Nanobody designs against A-type ATP synthase subunit F

Target, archaeal A-type ATP synthase subunit F: MLEVVVVGTPRFVLGFQLAGIRKTYEVENDPFNKIKEVMSDQNIGIIITDEESMSKLDEHDRLDMESSVKPVFMVLSEEATSDTLKKMIKKSIGVDLMD

Starting nanobody, numbered sequentially rather than by an antibody scheme: QVQLQESGGGLVQAGGSLTLSCAVSGLTSSVKITGWFRQAPGKEREFVAAILRLFGVTYYTDSVKGRFTISRDNAKNTVFLQMNSLKPEDTAVYYCAAALKIDVVGVPRPEIYDYWGQGTQVTVSS

All structures and binding outcomes here were computed, and none was measured in an assay.

Trial 1. The Asp103Glu variant was built from the starting design, the current lead, and was predicted to be a far weaker binder. Asp103, in the binder's CDR3, had rested against the target's Lys70, whereas the variant could not be placed reliably on the target. Glutamate keeps the negative charge but adds a methylene, so charge alone appeared insufficient here.

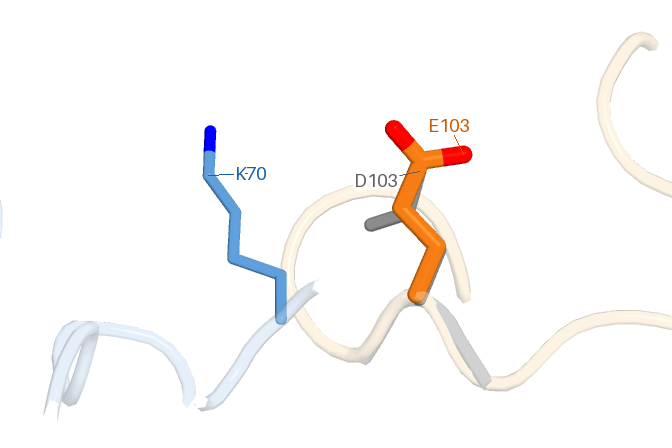
Asp103Glu beside the target's Lys70, with the old side chain gray, the new one orange and target residues blue. The close-ups each come from a single predicted structure, whose polar contacts are dashed; the text counts only contacts that most of the models share.

Trial 2. With Leu52Gln installed, the binder was predicted to be much inferior. Leu52, in CDR2, had only grazed the target's Met39, yet with polar glutamine there, no dependable binding mode emerged. So slight a contact did not explain the result, and the leucine may have mattered more for supporting its own loop.

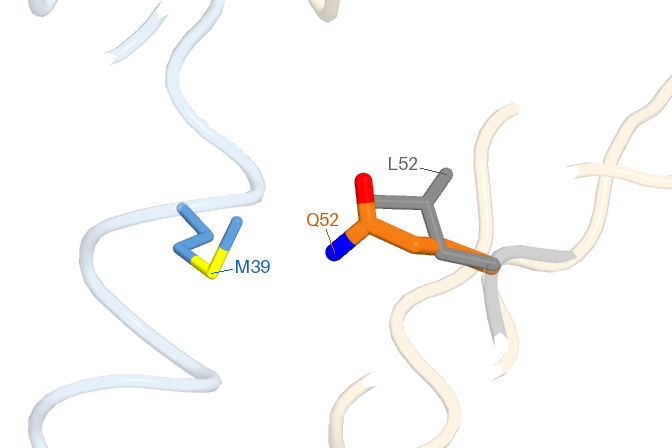
Leu52Gln near the target's Met39.

Trial 3. Once Leu52Pro was introduced, the binder was expected to hold the target far more loosely. Leucine's light touch on the target's Met39 gave way to an uncertain complex. Proline restricts the backbone and removes an amide hydrogen, so this substitution too may have disturbed the shape of CDR2.

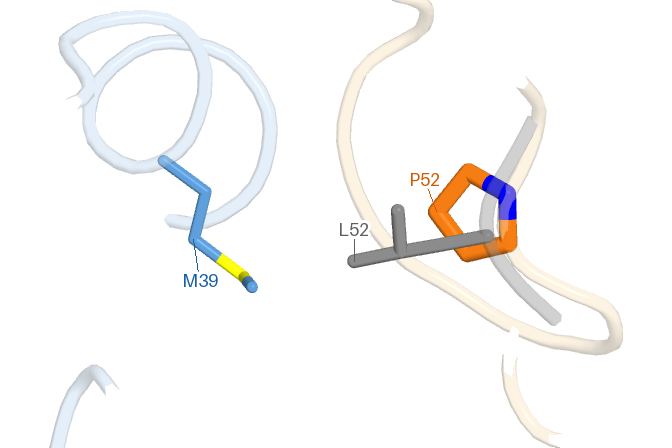
Leu52Pro laid onto the earlier design's pose, with the target's Met39.

Trial 4. The Asp103Gln variant's predicted grip on the target was much looser than before. Aspartate had lain against the target's Lys70, while the glutamine variant had no well-defined position. Both longer replacements, charged and neutral, had now fared badly, suggesting that this part of CDR3 needed aspartate's short reach.

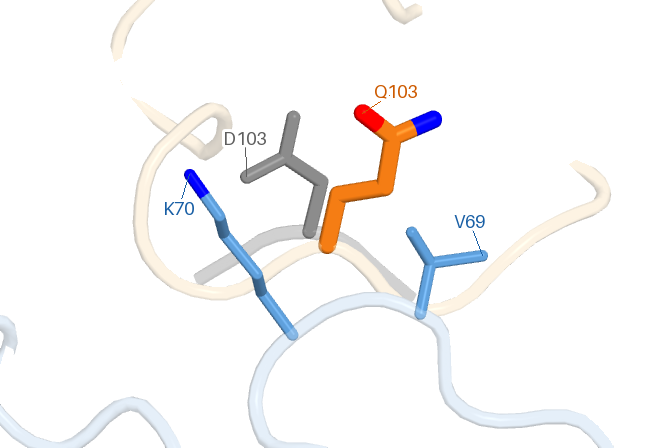
Asp103Gln with the target's Val69 and Lys70.

Trial 5. The Val57Arg variant, built from the current lead, was a far weaker binder in the prediction. The binder's Val57, in CDR2, had sat against Lys36 and Met39 on a target helix, and no credible complex was found with arginine. The long side chain may not have fitted a site suited to compact valine, and it would also have brought positive charge near Lys36.

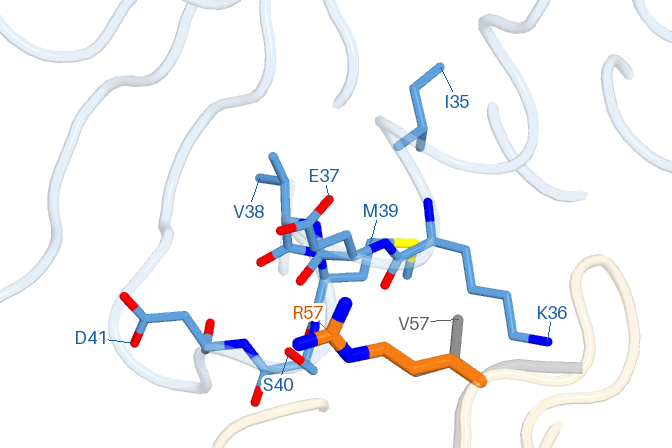
Val57Arg laid onto the earlier design's pose, with target residues Ile35 through Asp41.

Trial 6. With Gly56Leu installed, the binder was predicted to be about equivalent, and the substitution was not kept. Glycine at this CDR2 position had just brushed the target's Lys36, and leucine did no more. The loop seemed to have room for a side chain here, but the added hydrophobic surface found little to cover.

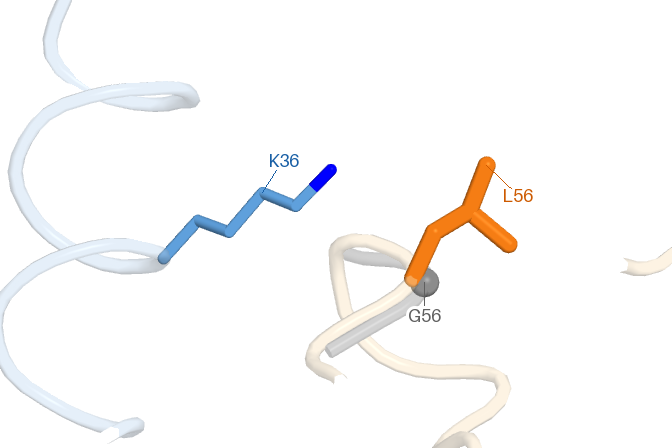
Gly56Leu near the target's Lys36.

Trial 7. Once Phe55Ile was introduced, computed binding became far looser. Phe55, in CDR2, had nestled among the target's Phe32, Ile35, Lys36, Met39, Leu57, Asp61 and Met65, a largely hydrophobic patch involving two helices. The isoleucine variant could not be positioned with confidence. Although also hydrophobic, isoleucine is smaller and branches near the backbone, so it probably could not fill the space as the flat ring had.

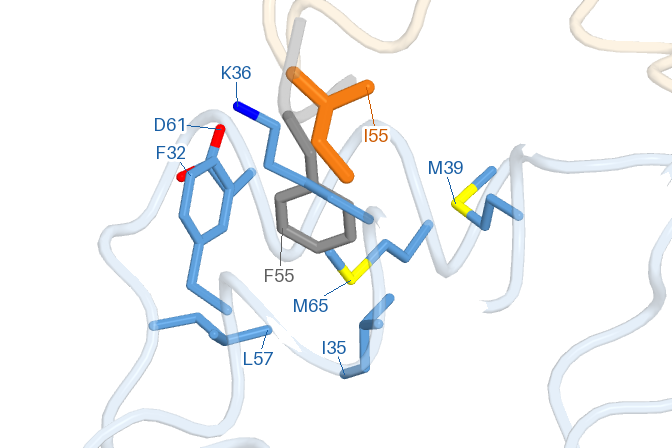
Phe55Ile among the target's Phe32, Ile35, Lys36, Met39, Leu57, Asp61 and Met65.

Trial 8. The Leu54Thr variant's predicted grip was about as tight as before, and the current lead stayed. Leu54, in CDR2, had contacted the target's Met39, Asp61, Asp64, Met65 and Phe73. Threonine kept only the aspartates and formed a hydrogen bond to Asp64, while the binder's Leu52 settled against the target's Met39 and its Val57 reached Ser40. These gains plausibly offset the lost hydrophobic contact.

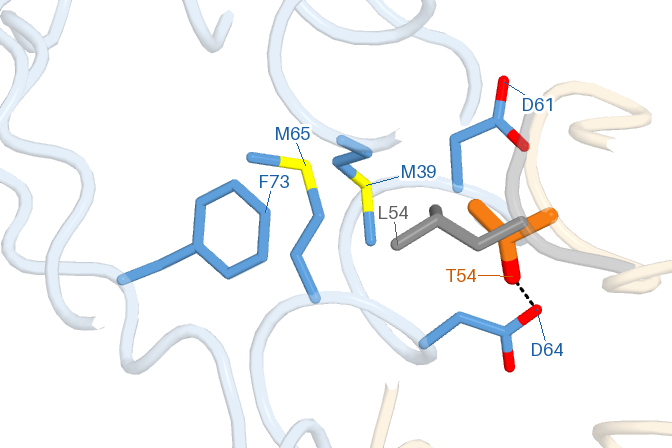
Leu54Thr with the target's Met39, Asp61, Asp64, Met65 and Phe73.

Trial 9. The Arg53Asn variant was built from the current lead and was predicted to be neither stronger nor weaker, so it was set aside. Arg53, in CDR2, had formed a salt bridge with the target's Asp64, which the shorter, neutral asparagine scarcely reached. The binder's Val104 gained contact with the target's Lys70. The bridge appeared dispensable, perhaps because Lys32 in the binder's CDR1 also paired with Asp64.

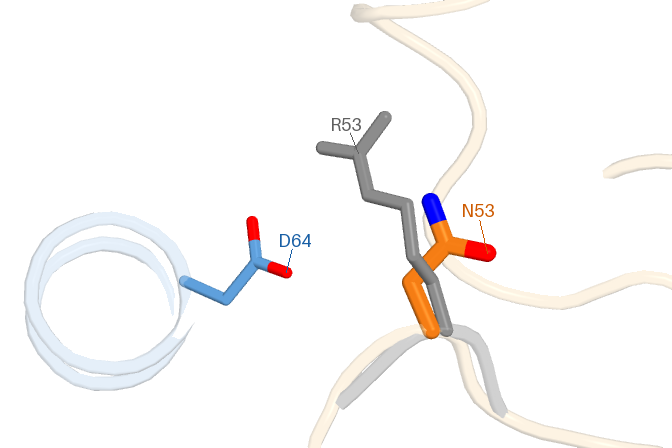
Arg53Asn near the target's Asp64.

Trial 10. With Val57Trp installed, the binder was modelled as greatly inferior. Valine had fitted against the target's Lys36 and Met39, but the tryptophan variant had no trustworthy placement. As with arginine, a much larger side chain probably crowded the target helix, this time without any charge to account for the result.

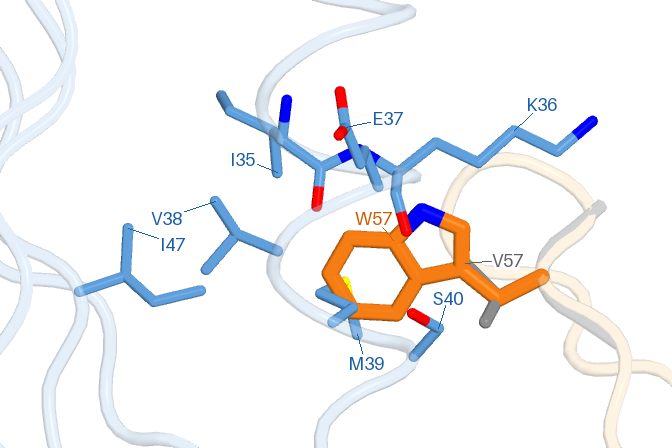
Val57Trp laid onto the earlier design's pose, with target residues Ile35 through Ser40 and Ile47.

Trial 11. Once Leu54Phe was introduced, the binder was predicted to bind much more loosely. Leucine had fitted between the target's Asp61 and Asp64 and its hydrophobic Met39, Met65 and Phe73. With phenylalanine, the arrangement of the complex was left in doubt. A wide, rigid ring may have been hard to accommodate there and, unlike threonine, offered the aspartates no hydrogen bond.

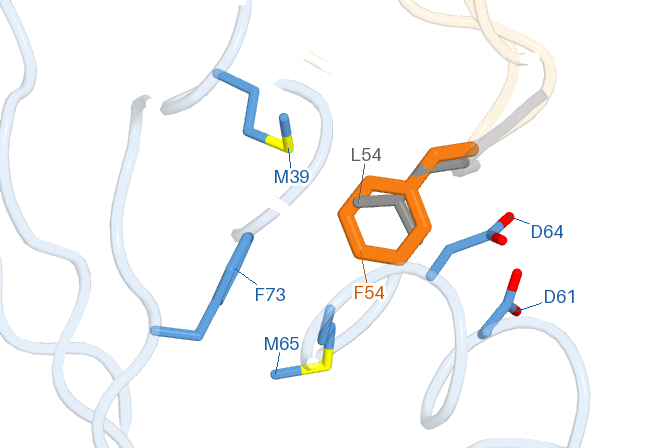
Leu54Phe with the target's Met39, Asp61, Asp64, Met65 and Phe73.

Trial 12. The Val105Thr variant's computed grip was no tighter or looser than before, and it was not carried forward. Both residues at this CDR3 position lay against the target's Lys70, and in the variant the binder's Val104 did so too. Threonine has nearly the shape of valine, which suggested that shape mattered more here than a fully nonpolar surface.

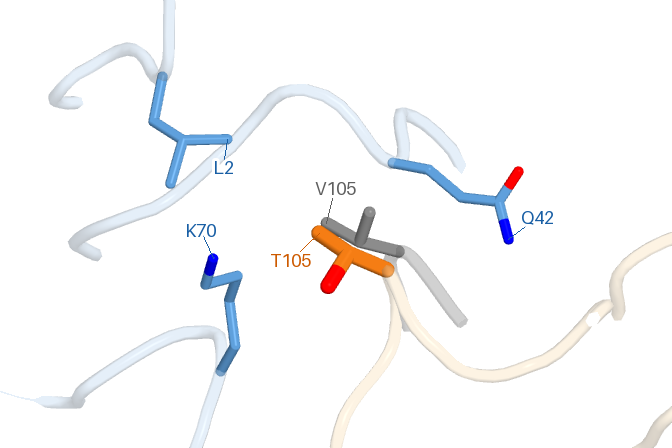
Val105Thr with the target's Leu2, Gln42 and Lys70.

Trial 13. The Leu54Arg variant was predicted to be a stronger binder than the design it was built from, and it became the current lead. Arginine gave up leucine's contacts with the target's Met39, Met65 and Phe73, formed salt bridges with Asp58 and Asp61, and lay along His60 and Asp64. A flexible, positively charged side chain probably suited this acidic stretch, reaching farther than threonine and bending where phenylalanine could not. Elsewhere, the binder's Val57, Val104 and Val105 gained contact with the target's Ser40, Gln42 and Leu2, respectively. The binder's Arg53 lost its bridge to Asp64, and Phe55 lost touch with the target's Leu57 and Asp61.

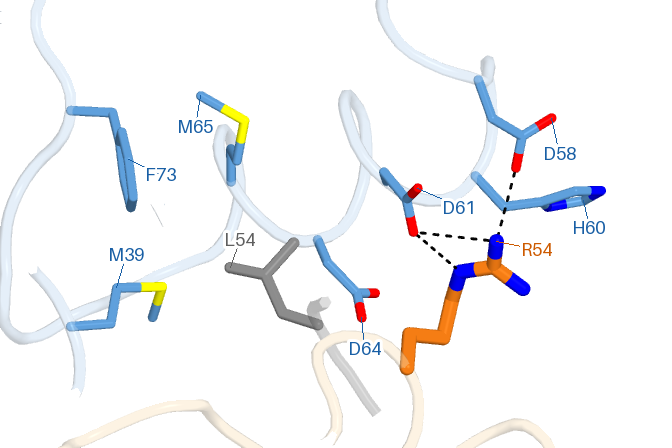
Leu54Arg with the target's Met39, Asp58, His60, Asp61, Asp64, Met65 and Phe73.

Trial 14. With Val57Ile installed alongside Arg54, the binder was predicted to be far inferior to the current lead. Isoleucine met the same target residues as valine: Lys36, Met39 and Ser40. The binder's Phe55 gained a backbone hydrogen bond to Lys36, while its Val104 lost a packing contact with the target's Gln42. These small shifts did not explain so large a drop, though the result fitted a site intolerant of anything bigger than valine.

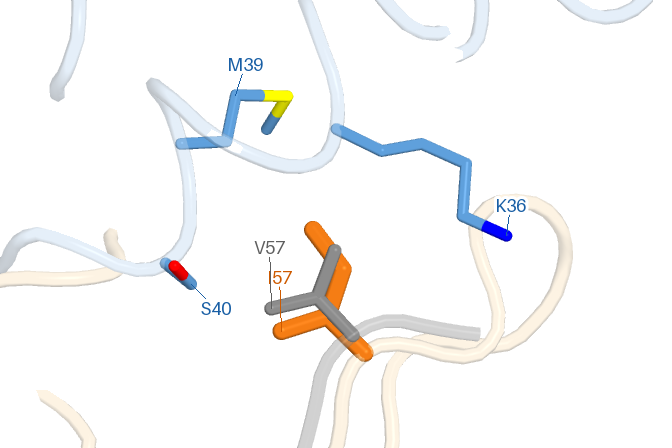
Val57Ile against the target's Lys36, Met39 and Ser40.

Trial 15. Once Val104Thr was added, the binder was predicted to bind more tightly, and this variant became the current lead. Val104, in CDR3, had hydrogen-bonded through its backbone to the target's Gln42 and to the backbone of Lys70, and had rested against Gln42 and Pro71. Threonine kept all of this except the packing against Gln42, and added a hydrogen bond to the Lys70 backbone. Its hydroxyl probably reinforced the pairing with this target loop while preserving valine's shape. The binder's Lys32 also came to lie against the target's Asp64.

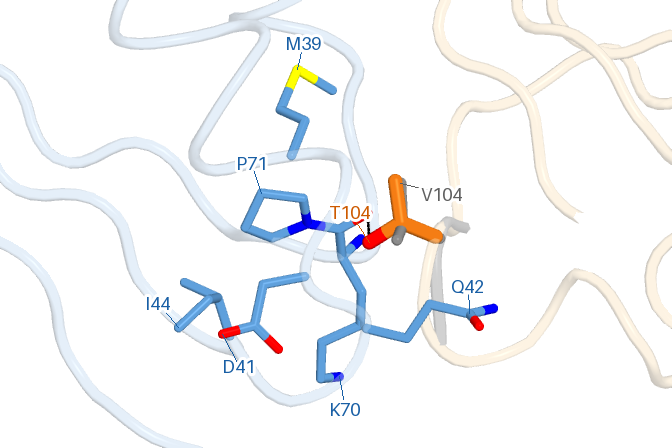
Val104Thr with the target's Met39, Asp41, Gln42, Ile44, Lys70 and Pro71.

Trial 16. The Val57Ile variant, now carrying Arg54 and Thr104, had a looser predicted grip than the current lead. Isoleucine again kept valine's contacts with the target's Lys36, Met39 and Ser40, and the binder's Phe55 again gained a backbone hydrogen bond to Lys36. The penalty was smaller this time and still not evident from the contacts, but its recurrence suggested that even one extra carbon fitted poorly.

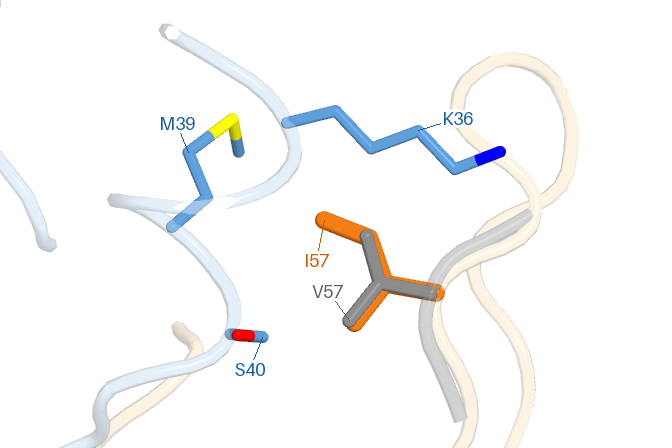
Val57Ile with the target's Lys36, Met39 and Ser40.

Trial 17. The Val107Ile variant was built from the current lead, was predicted to bind about equally well, and was not retained. Either residue at this CDR3 position only skimmed the target's Gln42, consistent with a place at the rim of the interface. The binder's Val57 lost contact with the target's Met39, and Thr104 lost its added hydrogen bond to the Lys70 backbone, without a clear effect on the outcome.

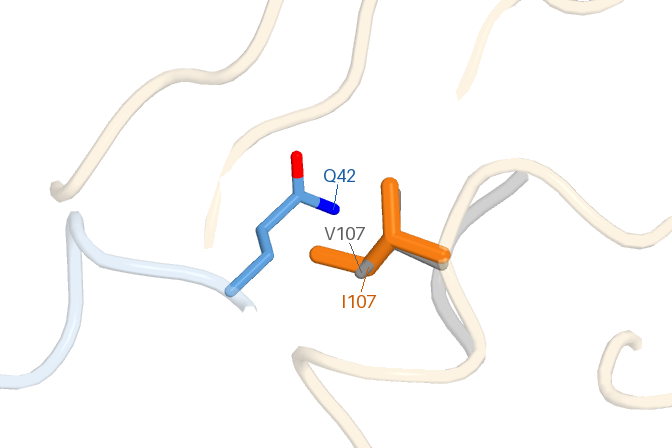
Val107Ile near the target's Gln42.

Trial 18. With Leu52Phe installed, the binder was expected to be markedly inferior. In the current lead, Leu52 sat against the target's Met39, whereas the phenylalanine variant yielded no convincing complex. Polar, backbone-restricting and aromatic replacements had all fared badly, so leucine's particular size and shape probably helped CDR2 sit properly against the target.

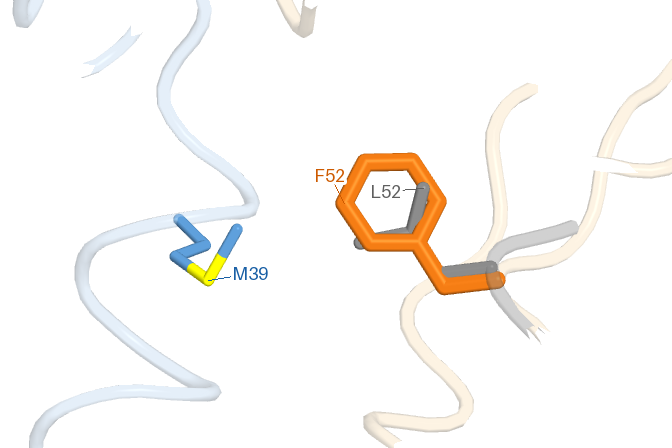
Leu52Phe beside the target's Met39.

Trial 19. Once Val105Ile was introduced, predicted binding became looser, and the current lead was kept. Isoleucine touched the target's Leu2 and Lys70, as valine had, but the binder's Tyr59, in CDR2, lost contact with the target's Ser40. Since valine-sized threonine had been tolerated earlier, the extra bulk may have nudged the binder slightly out of place.

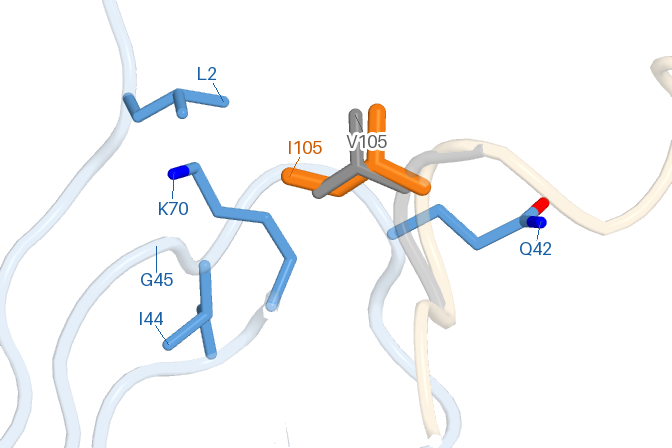
Val105Ile with the target's Leu2, Gln42, Ile44, Gly45 and Lys70.

The best design overall carried Leu54Arg+Val104Thr. It was predicted to bind far better than the starting nanobody, with moderate confidence in the modelled interface.

Final sequence: QVQLQESGGGLVQAGGSLTLSCAVSGLTSSVKITGWFRQAPGKEREFVAAILRRFGVTYYTDSVKGRFTISRDNAKNTVFLQMNSLKPEDTAVYYCAAALKIDTVGVPRPEIYDYWGQGTQVTVSS

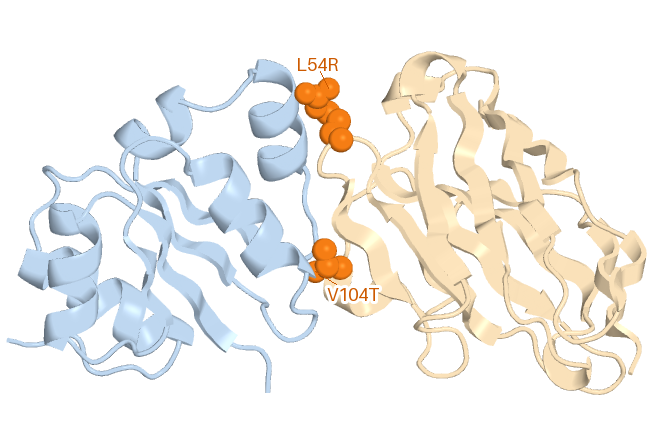
The whole final complex, with the target pale blue, the binder pale orange, and the Leu54Arg and Val104Thr side chains as orange spheres.

On the target's helices, the predictions favored a closely fitted hydrophobic CDR2 bordered by positive charge. The binder's aromatic Phe55 covered the target's Phe32, Lys36, Met39 and Met65, with Leu52 and compact Val57 also meeting Met39. The binder's Tyr59, which was never varied, hydrogen-bonded to the Met39 backbone. Arginine was preferred at binder position 54, where it paired with the target's Asp58 and Asp61. The binder's Lys32 paired with the target's Asp64, while the Arg53 bridge appeared unnecessary.

Along the target's Ser68 to Pro71 loop, the predictions favored CDR3 backbone hydrogen bonds, made by Ile102 and Thr104, together with short side chains: aspartate at 103, threonine with its extra hydrogen bond at 104, and a valine-sized residue at 105. Binder positions 56 and 107 tolerated the substitutions tried but gained nothing from them. The changes to avoid, by these predictions, were replacing Leu52, losing the ring at 55, placing a ring at 54, and enlarging the side chains at 57, 103 or 105, even by a single carbon.